# Designing a minibinder against a Gemmatimonadota tetraphosphatase

The target is an asymmetrical bis(5'-nucleosyl)-tetraphosphatase from Gemmatimonadota. The binding site spans several strands and their neighbouring loops, where aromatic and aliphatic side chains lie among arginines.

Target sequence: MKRVSQMAAGVVLFRDSEDGRRYLLMRSALTRRPIWEFPKGGVESGETDEQAAVRELWEEAGIGETRISLFDGFREEERYVFTQGKGESRTLIVKRVIYFLAKTDEERVIISREAEEFRWATYDEAMRLLRFPGKRFVLEAAEALLCGDGRGRPERPTGFARSDASPAPAESARPAVPISVPGS

Starting minibinder, 71 residues: GYSIEELIALFKSIGIDPIDLYVEQLRFYMSESEAQSFLSELFEKYQNGLSKEEVKDELDNKIDEVQSEYF

Folding the sequences together gives this model.
Amino acid sequence: MKRVSQMAAGVVLFRDSEDGRRYLLMRSALTRRPIWEFPKGGVESGETDEQAAVRELWEEAGIGETRISLFDGFREEERYVFTQGKGESRTLIVKRVIYFLAKTDEERVIISREAEEFRWATYDEAMRLLRFPGKRFVLEAAEALLCGDGRGRPERPTGFARSDASPAPAESARPAVPISVPGS
Amino acid sequence: GYSIEELIALFKSIGIDPIDLYVEQLRFYMSESEAQSFLSELFEKYQNGLSKEEVKDELDNKIDEVQSEYF
């Protein structure tokens, strides 16, 4: 069994609508189980993570870089593992996905052939659709940032269930390692 | 009982390589105590006659099982 590292980048993209904030989620056509996730894809040679995230947003959702405003200082990581192959060809894939945060006024989405469906989801709906702890953690971080008072940098998440928790386990209050979909 | 680090050493000693990669996956999909219980029970099966090939098969099957809950 071989161990291979892979890098991907994606965008937590939101829009404001009359009835609240909506996040763009995509449902992959490439997985056996229906899996909702943020638009993301592999980082190519010569790209920064940010460049890859913006390119993948355009490729998967048809939303170009001129239609978005990236947030400075938001950079969250999801890490997961996935095994492919059999026998001697079994490969442990260790995937890291770097997410950026962006706002758009563009509601129109043109899905790629790699996606079956898209949704502009409320926070609560997105939390239900994102079944993996790592993706939920990233969404929580984005929502916490956006719920700030607007006079400074948004607060970093301190852990979902631990807003009043002891400071001693603050580093351990986050999900230890996100579990997320491979291969998208 | 044995710690996971001790179990890694035991599995290495019987030629189950690369056990460290299996343990990385188990720790990702389950709690420390669940991983320890599985590895302990599997090593006991080996001591009671399970072959090395069957040990490798059980490791592969466990990983496939827990992974299939997500993919």

None of these binders has been made or assayed, so every structure and every effect on binding is a prediction. All substitutions are in the binder, and each variant is built from and compared with the incumbent, meaning the best design so far.

The starting binder meets the target mainly through helices 2 and 4. Helix 2 lies against the target's N-terminus and the strand running from Arg79 to Thr83, while helix 4 reaches target Arg33, Phe82, Arg90 and Phe132.

## The edges of the interface and helix 1

Aspartate in place of Pro18, in the loop before helix 2, is predicted to improve binding. The proline rests against target Met1, whereas the aspartate forms a hydrogen bond with that residue's backbone. A polar partner plausibly suits the end of the target chain better than a proline ring does. This variant becomes the incumbent, and Asp18 is carried forward.

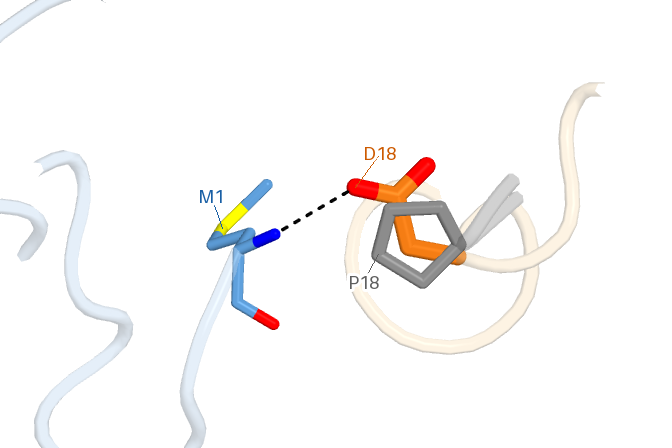
Aspartate in place of Pro18 beside target Met1, with the old side chain in gray, the new one in orange and the target in blue. Only one of the repeated predictions is pictured each time, with dashes for its possible hydrogen bonds; a bond that most other predictions lack is treated as absent in the text.

With aspartate in place of Ser68, on helix 4, computed binding goes down sharply. Serine only grazes target Arg32 and Arg33, and aspartate grazes Arg32 without forming a salt bridge. The binder shifts, and although its Gln25 gains contact with target Val81, Asp18 and Leu21 lose target Met1 and Glu24 loses its salt bridge to target Arg3. Nearby arginines are evidently no guarantee that an added acid will find a partner.

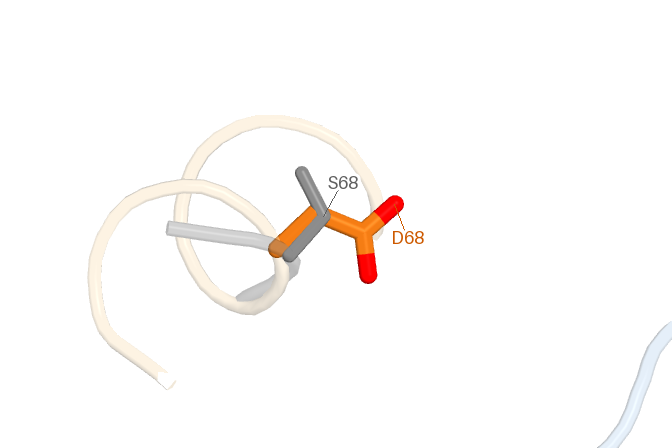
Aspartate in place of Ser68, with no target residue near enough to be drawn.

Arginine in place of Leu7, on helix 1, gives a much poorer predicted binder. Neither residue makes lasting contact with the target, yet the binder moves, and its Phe28 leaves target Gly159 and Phe160 for Phe132. The effect seems indirect: the leucine may support the binder's own helical packing in a way that a charged side chain cannot.

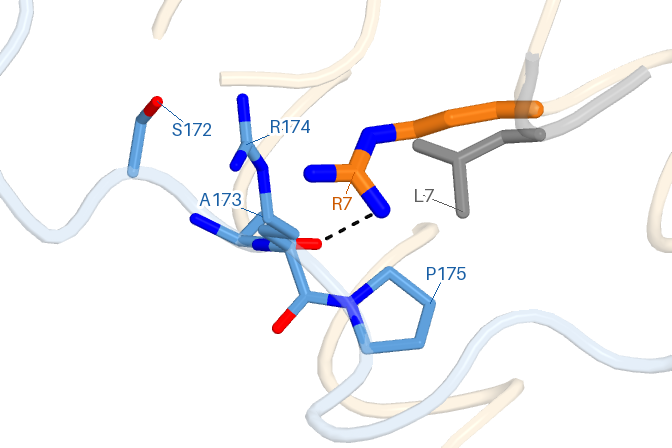
Arginine in place of Leu7, shown with target Ser172, Ala173, Arg174 and Pro175.

## Helices 2 and 4 along the target's strands

A variant with histidine in place of Phe28 and phenylalanine in place of Tyr70 is predicted to bind far worse. In the incumbent, Phe28 on helix 2 nestles against target Tyr80, Val81, Gly159 and Phe160, and shares a backbone hydrogen bond with Phe160. Binder Tyr70, on helix 4, leans on target Phe132 and Phe160. The variant cannot be placed reliably on the target, and this pair alone does not show which substitution is responsible.

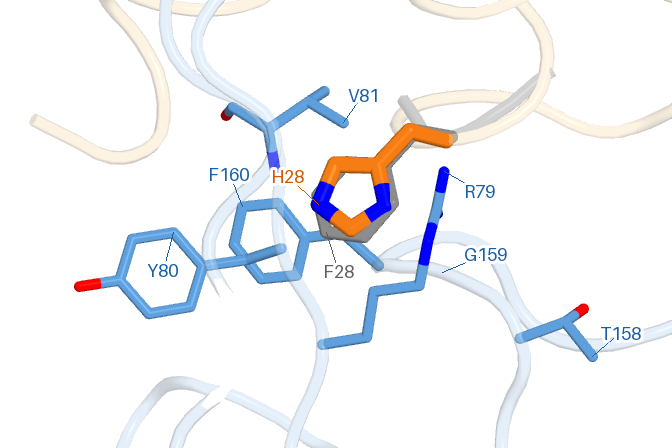
Histidine in place of Phe28, one of the paired substitutions, with target Arg79 to Val81 and Thr158 to Phe160.

Tyrosine in place of Phe28 is expected to hurt considerably. The ring still meets target Tyr80 and Val81, but the binder repositions and the contacts with target Gly159 and Phe160 disappear, including the backbone hydrogen bond. Binder Tyr29 loses target Phe160 as well. The added hydroxyl may be too bulky or too polar for the original arrangement.

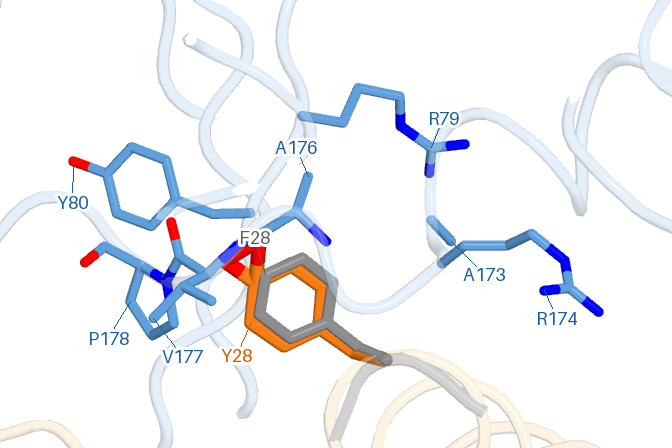
Tyrosine in place of Phe28, with target residues including Arg79, Tyr80, Val177 and Pro178.

Proline in place of Glu24, on helix 2, is predicted to impair binding severely. Glutamate forms salt bridges with target Arg3 and Arg79, while proline keeps no stable contact. Binder Asp18 also loses its hydrogen bond to target Met1, and Gln67 its packing against target Thr83. The missing charge is a likely cause, perhaps compounded by proline's tendency to disrupt a helix.

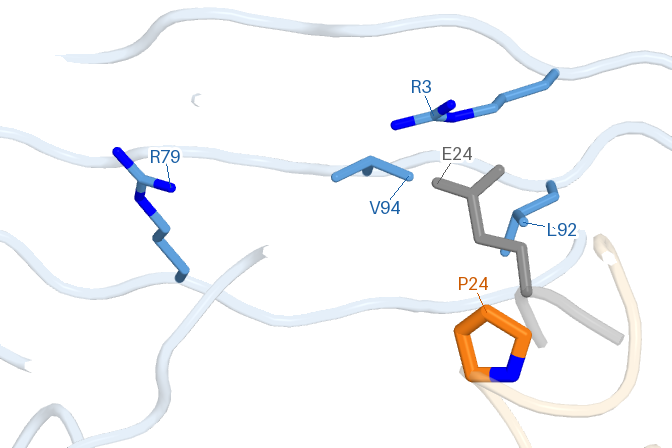
Proline in place of Glu24, near target Arg3, Arg79, Leu92 and Val94.

Histidine in place of Phe28, this time alone, makes a far poorer predicted binder. No dependable bound arrangement emerges, so this substitution is enough to account for the earlier paired result, and the effect of phenylalanine at binder position 70 remains unknown. Histidine's smaller, more polar ring probably fits poorly among target Tyr80, Val81 and Phe160.

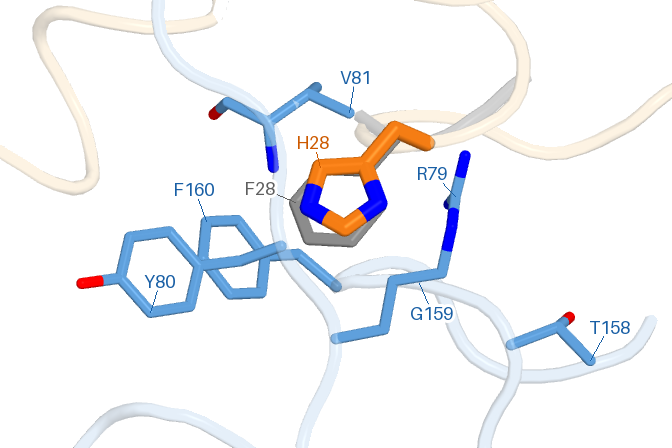
Histidine in place of Phe28, among target Arg79 to Val81 and Thr158 to Phe160.

Computed binding goes down steeply with methionine in place of Tyr29, also on helix 2. Tyrosine hydrogen-bonds to the backbone of target Val81 and lies against target Phe160, but methionine, with neither hydroxyl nor ring, holds on to neither. The binder settles differently, bringing its Ile4 to target Phe160 and its Glu24 and Gln25 to target Val81, while Asp18, Leu21 and Tyr22 all release target Met1. This suggests that the tyrosine helps set the position of the whole helix.

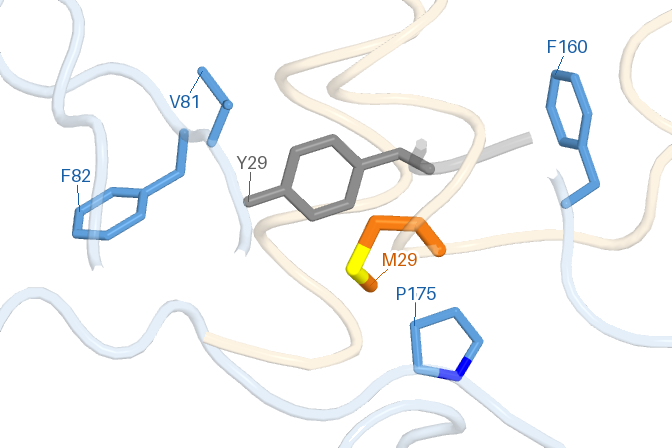
Methionine in place of Tyr29, with target Val81, Phe82, Phe160 and Pro175.

Glutamate in place of Phe28 is predicted to bind much worse, and the complex has no well-defined geometry. The phenylalanine's surroundings are largely nonpolar, so a carboxylate would presumably pay to shed its water while replacing little of the ring's packing.

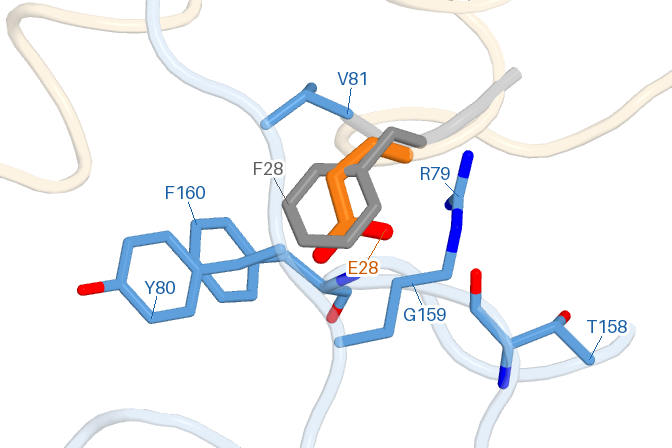
Glutamate in place of Phe28, with target residues including Tyr80, Val81 and Phe160.

Glutamine in place of Glu24 is expected to hurt greatly, leaving the binder's position uncertain. Glutamine is about the size of glutamate and is comfortable in a helix, but it cannot form salt bridges with target Arg3 and Arg79. That points to the negative charge itself as the important feature.

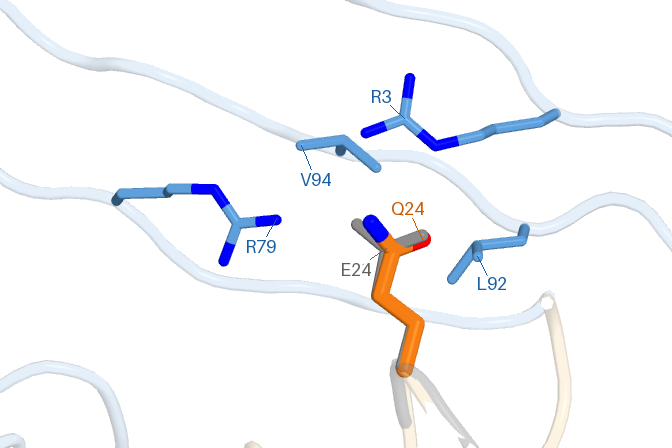
Glutamine in place of Glu24, beside target Arg3, Arg79, Leu92 and Val94.

Isoleucine in place of Gln67, on helix 4, is predicted to impair binding markedly. Glutamine lies across target Phe82 and Thr83 and hydrogen-bonds to the Thr83 backbone, whereas isoleucine merely brushes Thr83. Binder Tyr29 also loses target Phe160, and binder Glu69 loses a backbone hydrogen bond to target Arg131. A short, branched hydrocarbon seems to lack both the reach and the polar tip for this strand.

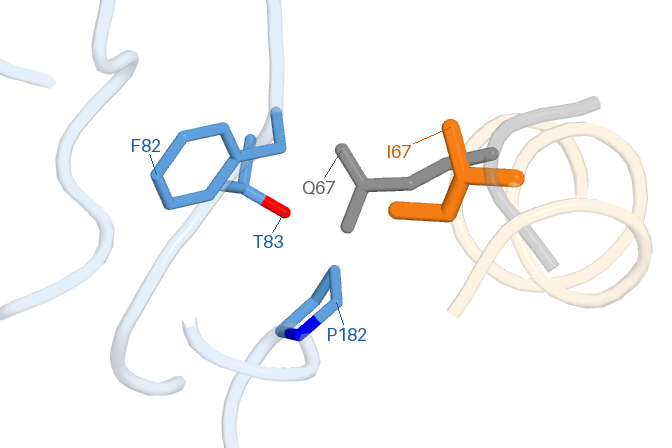
Isoleucine in place of Gln67, with target Phe82, Thr83 and Pro182.

Combining tyrosine in place of Phe28 with glutamate in place of Gln67 yields a much poorer predicted binder. The model is too uncertain for its contacts to be read. Glutamate lacks glutamine's side-chain hydrogen-bond donor, but the tyrosine is already costly alone, so the glutamate's share cannot be judged.

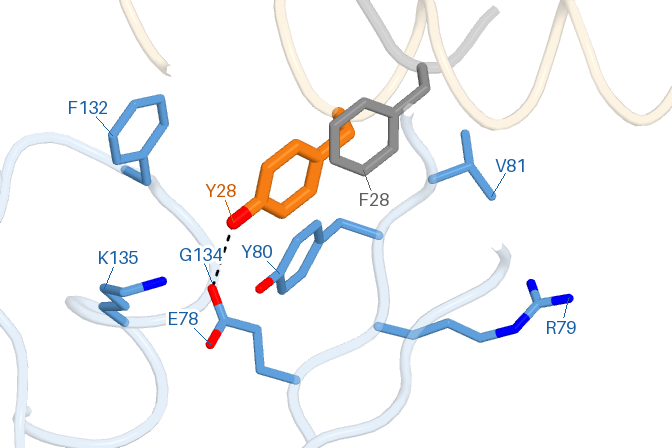
Tyrosine in place of Phe28, one of the paired substitutions, with target residues including Tyr80, Val81 and Phe132.

With arginine in place of Glu24, computed binding goes down a long way, and no convincing complex forms. A positive side chain would face target Arg3 and Arg79, probably turning attraction into repulsion. Like proline and glutamine, it removes the acid that pairs with them.

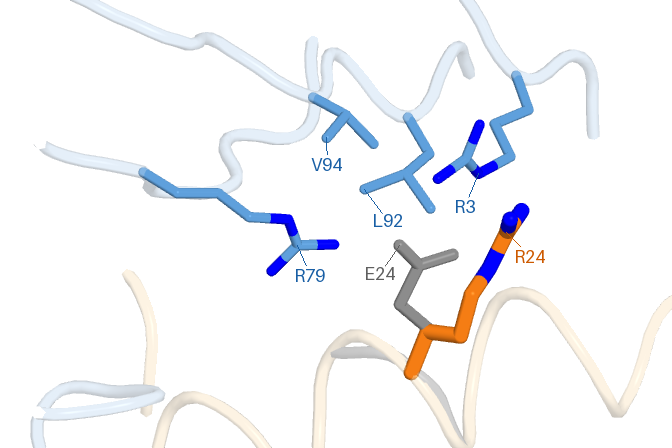
Arginine in place of Glu24, shown with target Arg3, Arg79, Leu92 and Val94.

The variant with isoleucine in place of Phe28 is predicted to bind far worse, again without a reliable placement. Hydrophobicity alone thus appears insufficient. Taken with histidine, tyrosine and glutamate, the result suggests that this patch selects a flat, wholly nonpolar ring.

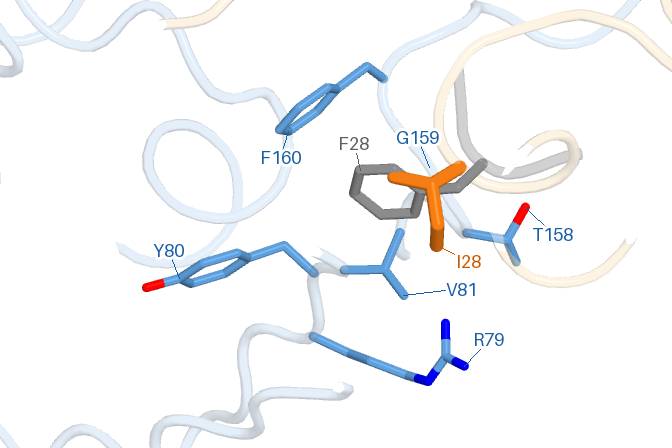
Isoleucine in place of Phe28, among target Arg79 to Val81 and Thr158 to Phe160.

## Around target Thr83 and the Arg90 loop

Phenylalanine in place of Gln25, together with valine in place of Ala35, gives a far better predicted binder. On helix 2, Gln25 hydrogen-bonds to target Thr83 and touches Leu92. Phenylalanine gives up that bond and spreads over target Phe82, Thr83 and Leu92. Elsewhere, binder Leu21 gains target Lys2, Phe28 gains target Phe132 and Ile63 gains target Thr83, while Asp60 loses its packing against target Arg90 but keeps the salt bridge.

Binder position 35, on helix 3, has no persistent target contact before or after. Burial of the new ring is therefore the likelier explanation, but neither substitution is tried alone, and valine could act through the fold. Both are carried forward in the new incumbent.

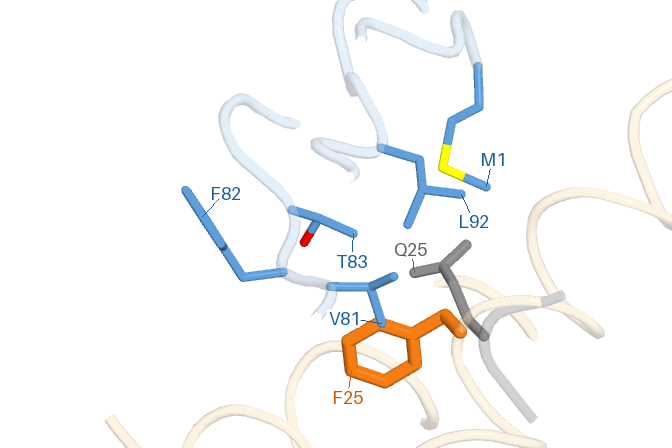
Phenylalanine in place of Gln25, with target Met1, Val81, Phe82, Thr83 and Leu92.

Glutamate in place of Asp60, on helix 4, leaves computed binding essentially unchanged. The longer acid keeps the salt bridge to target Arg90, lies against that residue and reaches the backbone of target Gly87 with a hydrogen bond. The contacts do not explain why these additions bring no gain, and the incumbent keeps Asp60.

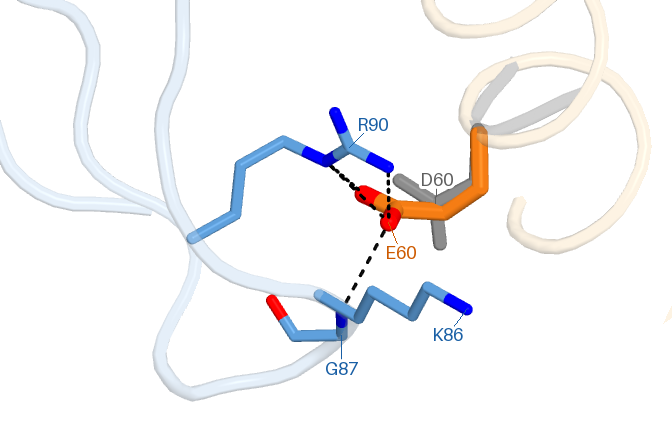
Glutamate in place of Asp60, near target Lys86, Gly87 and Arg90.

## The interface as a whole

The best design overall carries aspartate in place of Pro18, phenylalanine in place of Gln25 and valine in place of Ala35. It is predicted to bind far better than the starting design, and its interface is modelled with confidence.

Final sequence: GYSIEELIALFKSIGIDDIDLYVEFLRFYMSESEVQSFLSELFEKYQNGLSKEEVKDELDNKIDEVQSEYF

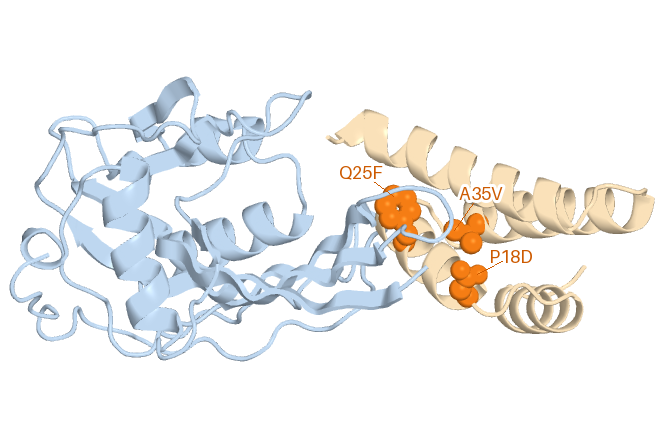
The final complex, with the target in pale blue, the binder in pale orange and the side chains that differ from the start as orange spheres.

The predictions favor an aromatic centre on binder helix 2. Phe28 sits among target Tyr80, Val81, Phe132 and Phe160, and Tyr29 adds a hydrogen bond to the backbone of target Val81. Binder Phe25, favored in combination with Val35, covers target Phe82, Thr83 and Leu92. The binder's Leu21, Tyr22, Ile63, Tyr70 and Phe71 extend the packing, though none is varied on its own.

Around that centre, the predictions favor well-placed polar groups: an acid at binder position 24 for target Arg3 and Arg79, glutamine at 67 for the backbone of target Thr83, and aspartate at 18 for the backbone of target Met1. Binder Asp60 and Asp64 pair with target Arg90, and either acid serves at 60. The changes to avoid, by the same predictions, are removing the charge at 24, replacing Phe28 even with a similar ring, exchanging Tyr29 or Gln67 for a nonpolar side chain, and introducing aspartate at 68 or arginine at 7.